The target is an HTH LytTR-type domain-containing protein from Jiulongibacter sediminis: MRNSNTLKNPEFRKRPFEMIHVGSRTELLPSEIVLISADISYSYIHLNDGRKLLVSTNIQKLQERLLGIKEMVRVHRSHMINVKYLKTFDEKRAALKNNLSCPISRRKKINLENALNN

The starting binder is an 81-residue miniprotein: MSEIEKRMMEAVKAFMDASLAIGLEGLLNWAYANEEKTRYTAELYAEGKDGPPEELTLTASNLEEFERLVREEAEKRLAKQ

In silico complex, binder last:
């Protein structure tokens, strides 16, 4: 077994207030999230500090848990962004913090425009 | 995502799939490599609803070794069925 003892802190989970569940016992603050992208039944969550997490909760359920968080916007059937980290966008793509980008669907662009005009 | 990151995450996904197959869930798994690409790390996490979580950190010196180690853990999970 080549399992080395932790070169990184295994206490990776956080305990802030207003957390959302992203797995069975794992919670994140919405403010930590830059981008959520779908991968079939899993989701990738890109965090503000550059970490990328793979979680077993699909993007539809993550969106449901993020209802009421004005900054979190579904911009594509496979992508949800935190507009706090939006740098720029055009008709087809959004550019985000940490050199991230994602597509914007025509049908969901209004969601982004509405969030930005608050 | 870079091709390296994609391959690392596909291996982690195999571990997550294996965990789900035996009734574990609550997966928050993480994979990363250092800038020099001399160290590849997976932080693997799986838990059952009522059991203690299983936490494991795997470190490899190259991408092929990383994929092998993580997929071997996935195979161990499936062998528990």
């Amino acid at each position: 077994m080549r399992n080395s003892n932790t070169l990184k802190n295994p206490e990776f989970r956080k305990r802030p207030f207003e957390m959302i569940h992203v797995g069975s016992r794992t919670e994140l603050l919405p403010s930590e999230i830059v981008l959520i992208s779908a991968d079939i039944s899993y989701s990738y969550i890109h965090l503000n500090d550059g970490r990328k997490l793979l979680v077993s909760t699909n993007i539809q359920k993550l969106q449901e848990r993020l209802l009421g968080i004005k900054e979190m916007v579904r911009v594509h059937r496979s992508h949800m962004i935190n507009v706090k980290y939006l740098k720029t966008f055009d008709e087809k793509r959004a550019a985000l913090k940490n050199n991230l980008s994602c597509p914007i669907s025509r049908r969901k662009k209004i969601n982004l425009e509405n969030a930005l005009n608050n | 995502m870079s091709e390296i990151e994609k391959r690392m995450m596909e291996a982690v996904k195999a571990f997550m799939d294996a965990s789900l197959a035996i009734g574990l869930e609550g997966l928050l798994n993480w994979a990363y490599a250092n800038e020099e690409k001399t160290r590849y790390t997976a932080e693997l996490y799986a838990e059952g609803k009522d059991g203690p979580p299983e936490e494991l950190t795997l470190t490899a010196s190259n991408l092929e070794e990383f994929e092998r180690l993580v997929r071997e853990e996935a195979e161990k999970r499936l062998a528990k069925q």

The site is a patch of target strands and loops. The binder's first helix lies over target Tyr42 and Leu54, while its first strand pairs with the Leu54 backbone and covers Leu53. Farther along, the binder meets the target loop carrying Ser24 and Arg25. Every structure and binding effect here, however believable, is computed rather than measured. Each mutant is compared with the template, the best design so far.

We begin in the binder's first strand with tyrosine 32 to glutamine. Tyr32 has no steady target contact. The mutant underperforms in silico and cannot be placed reliably on the target; perhaps the ring supports the binder's own fold.

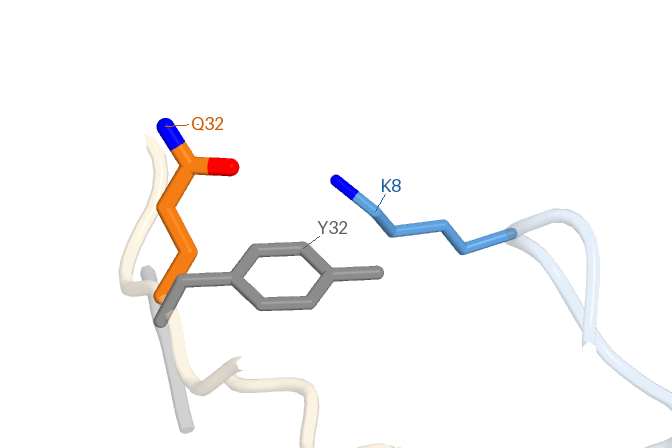
Tyrosine 32 to glutamine, overlaid on the template pose near target Lys8, with the old side chain gray, the new orange and target residues blue. Throughout, dashed lines are the polar contacts of just the one model drawn; the text goes by what most predictions agree on, which may be fewer bonds.

In the first helix, take methionine 16 to arginine. Met16 rests on target Tyr42, Leu54, Val55 and Ser56. This substitution is predicted to weaken binding. The pose becomes uncertain, plausibly because this largely nonpolar patch suits a flexible, uncharged side chain.

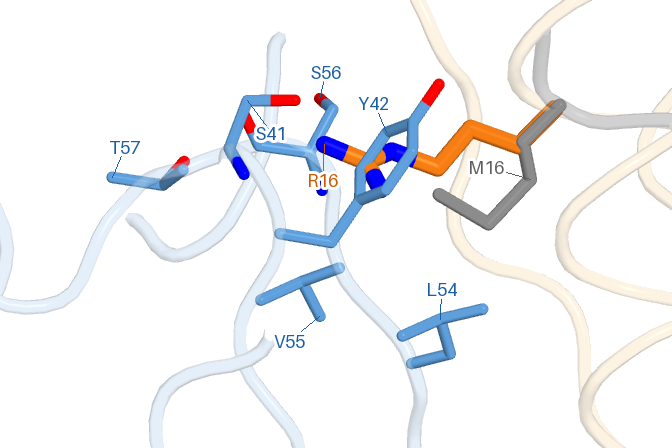
Methionine 16 to arginine, overlaid on the template pose by target Tyr42, Leu54, Val55 and Ser56.

Now two substitutions together: tryptophan 30 to tyrosine and proline 52 to alanine. Trp30 lies against target Arg51, Lys52 and Leu53; binder Pro52 makes no lasting contact. The pair outperforms the template in silico, and both are carried forward. Tyr30 keeps Arg51 and Leu53, Ala52 stays off the target, and the pose shifts, costing binder Glu47 its hydrogen bonds to Ser24 and Arg25 and its packing on Arg25. The smaller ring may seat better, but this mutant cannot apportion credit.

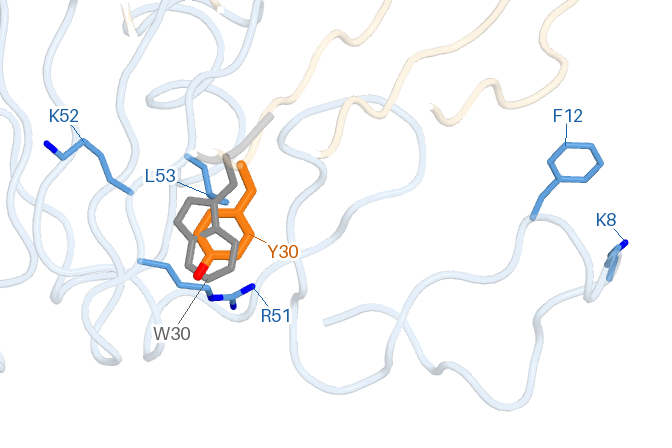
Tryptophan 30 to tyrosine beside target Arg51, Lys52 and Leu53.

Next come aspartate 17 to asparagine and leucine 28 to phenylalanine. Asp17 hydrogen-bonds to target Tyr42, and Leu28 touches target Thr26 and Val55. Together they underperform in silico, leaving no dependable pose. Altered hydrogen bonding or a crowding ring could be responsible.

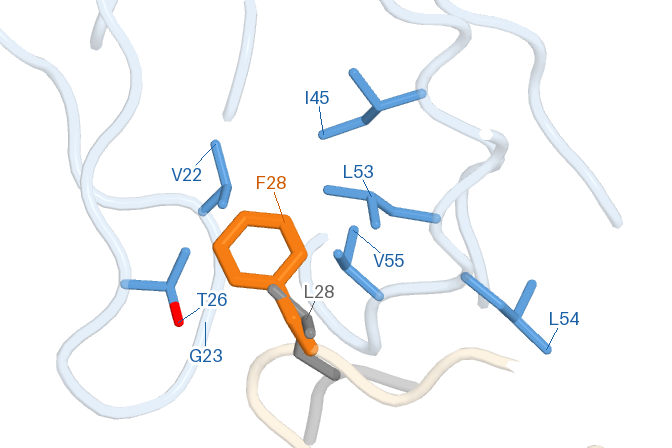
Leucine 28 to phenylalanine, overlaid on the template pose near target Thr26 and Val55.

Consider phenylalanine 15 to arginine, at a helix position without steady target contact. Binding is predicted to weaken greatly, and no clear pose emerges. Interface contacts don't explain this, though Phe15 may belong to the binder's core, where charge would be costly.

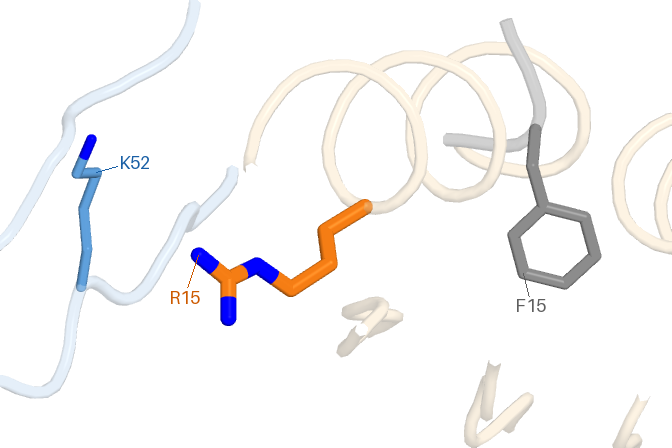
Phenylalanine 15 to arginine, overlaid on the template pose near target Lys52.

With tyrosine 30 to tryptophan, we restore the original ring where Tyr30 meets target Arg51 and Leu53. The mutant underperforms in silico, with an uncertain pose. Since Ala52 remains, this isolates a preference for tyrosine in this template, possibly a matter of size.

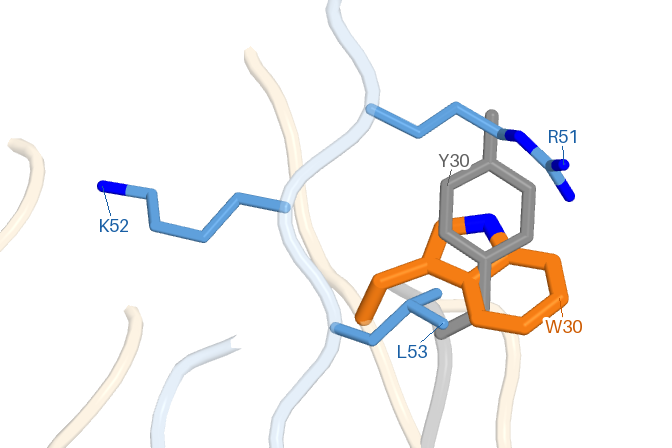
Tyrosine 30 to tryptophan beside target Arg51, Lys52 and Leu53.

Back in the helix is methionine 16 to tyrosine. Met16 currently contacts target Tyr42, Leu54 and Val55. The prediction is much weaker binding, without a trustworthy pose. Like arginine, tyrosine is larger and more polar, and probably fits poorly where methionine can mold itself to the surface.

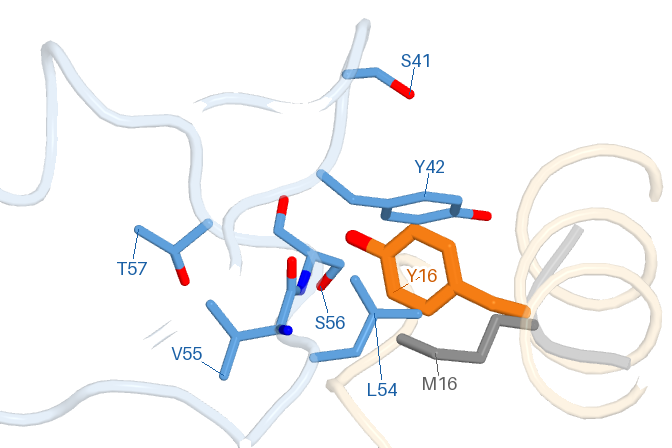
Methionine 16 to tyrosine, overlaid on the template pose by target Tyr42, Leu54 and Val55.

Just before the first strand, we try leucine 27 to phenylalanine. Leu27 sits against target Ser56 and hydrogen-bonds to it through the backbone. This mutant underperforms badly in silico, and its placement is unresolved. Phenylalanine could make the same backbone bonds, so side-chain shape is the likelier problem.

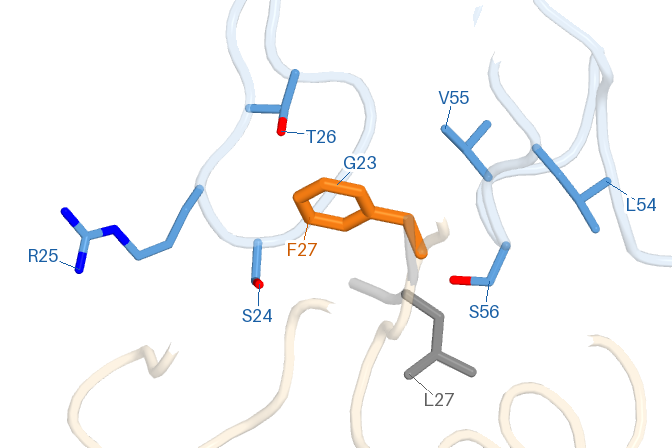
Leucine 27 to phenylalanine near target Ser24, Val55 and Ser56.

Then tyrosine 30 to lysine replaces the ring lying on target Arg51 and Leu53. It is predicted to weaken binding, and the pose is doubtful. Lysine offers no flat face for packing and brings positive charge near Arg51, both plausible drawbacks.

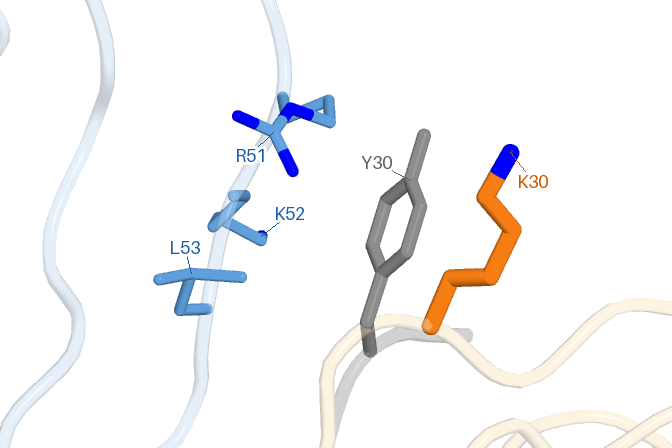
Tyrosine 30 to lysine beside target Arg51, Lys52 and Leu53.

In the third strand we have proline 53 to valine. Binder Pro53 only grazes target Arg25. The substitution is predicted to strengthen binding and joins the template. Val53 packs against both Ser24 and Arg25. Binder Gly26 and Tyr45 also gain backbone hydrogen bonds with Ser24, and Leu28 reaches target Val22. Valine favors strands and may help the binder settle around this loop.

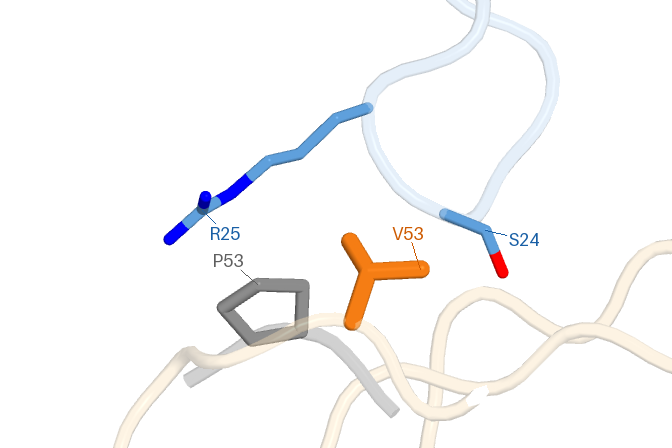
Proline 53 to valine beside target Ser24 and Arg25.

We now combine glutamate 5 to leucine with methionine 9 to phenylalanine. Glu5 brushes target Lys52, while Met9 rests on target Tyr44 and Leu54. The combination underperforms heavily in silico and yields no reliable pose. Losing an acid near Lys52 or adding a rigid ring could each matter.

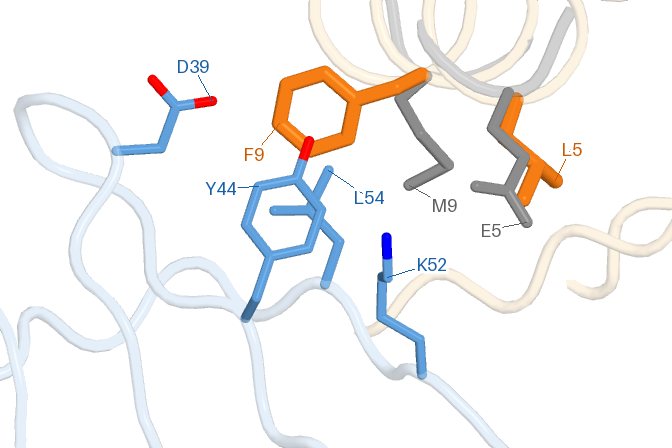
Methionine 9 to phenylalanine and glutamate 5 to leucine, overlaid on the template pose near target Tyr44, Lys52 and Leu54.

Returning to the loop, leucine 27 to proline changes the residue that packs and hydrogen-bonds with target Ser56. Predicted binding weakens sharply, with no settled pose. Proline lacks a backbone NH and restricts the loop; alongside the phenylalanine result, this suggests both backbone and side-chain shape count.

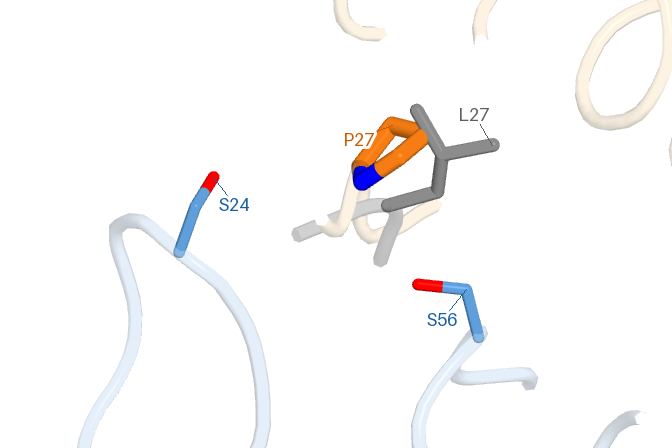
Leucine 27 to proline near target Ser24 and Ser56.

Glutamate 10 to aspartate shortens a helix side chain that has no steady target contact. The mutant underperforms by a wide margin in silico and cannot be positioned confidently. Contacts offer no explanation, although aspartate is less favorable in helices.

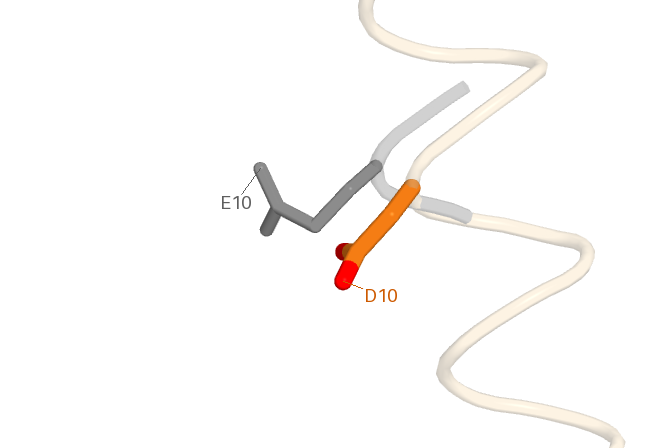
Glutamate 10 to aspartate, with no target residue close enough to draw.

Glutamate 5 to arginine reverses the charge of the residue skimming target Lys52. This is predicted to weaken binding greatly. Arg5 finds no stable contact, and the pose shifts. Binder Lys13 gains a hydrogen bond with target Tyr42, and Glu25 gains one with Thr57 plus a salt bridge to Arg65. However, Met9 leaves Tyr44, Met16 leaves Val55, and Asp17 loses its backbone hydrogen bond with Tyr42. The acid may suit this basic neighborhood, and the new polar contacts apparently don't compensate.

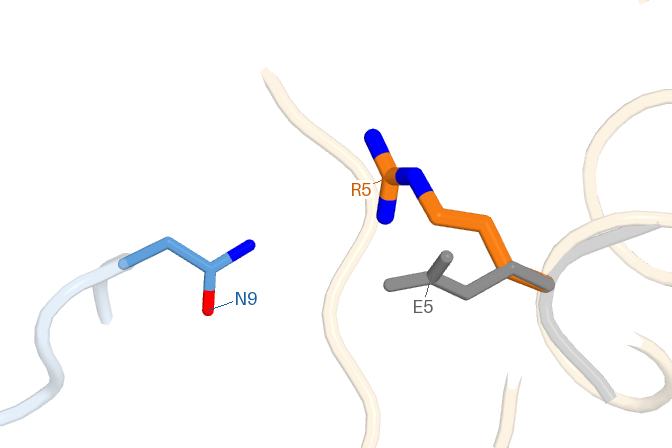
Glutamate 5 to arginine near target Asn9, with the template overlaid on the new pose.

Another pairing is methionine 9 to tyrosine with leucine 27 to phenylalanine. Met9 contacts target Tyr44 and Leu54, and Leu27 holds target Ser56. In silico it underperforms severely, giving no convincing pose. Phe27 was already very costly alone, so we learn little about Tyr9.

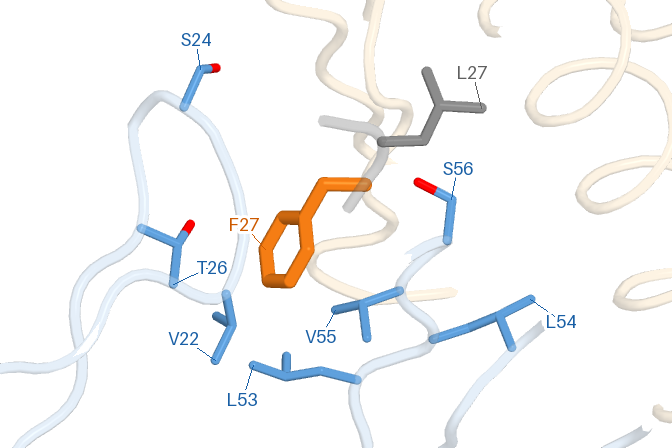
Leucine 27 to phenylalanine, from the double mutant, near target Ser24, Val55 and Ser56.

In the first strand, take asparagine 29 to alanine. Asn29 pairs with target Leu54, backbone to backbone. The mutant outperforms the template by a wide margin in silico and is kept. Ala29 preserves that bond, while contacts of binder Met16 with Ser56 and Leu28 with Val22 disappear. No new contact explains the gain; a small nonpolar side chain may simply be easier to bury here.

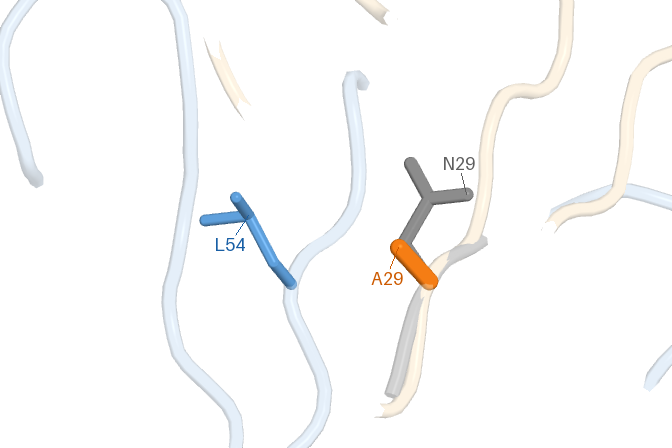
Asparagine 29 to alanine beside target Leu54.

That mutant is the best overall, carrying Tyr30, Ala52, Val53 and Ala29. It has a confidently modelled interface and is predicted to bind far more strongly than the start: MSEIEKRMMEAVKAFMDASLAIGLEGLLAYAYANEEKTRYTAELYAEGKDGAVEELTLTASNLEEFERLVREEAEKRLAKQ

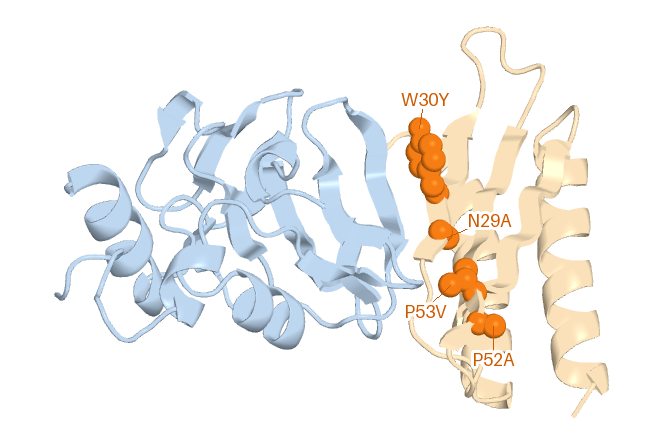
The final complex, target pale blue and binder pale orange, with side chains changed from the start as orange spheres.

So what does this target want? The predictions favor a binder that hydrogen-bonds through its backbone to target Leu54 and Ser56, with small alanine at 29 and leucine at 27. They favor tyrosine at 30 over target Arg51 and Leu53, and valine at 53 against Ser24 and Arg25. On the helix, flexible Met16 covers target Tyr42, Leu54 and Val55. Binder Met9, Leu20 and Leu28 add nonpolar packing, Asp17 bonds to Tyr42, and Lys13 pairs with target Asp39, though none of these five was changed alone.

The predictions argue against larger, more polar residues at binder position 16, phenylalanine or proline at 27, tryptophan or lysine at 30, and arginine at 5. They also favor keeping binder Glu10, Phe15 and Tyr32, where substitutions fared poorly even without a steady target contact to lose.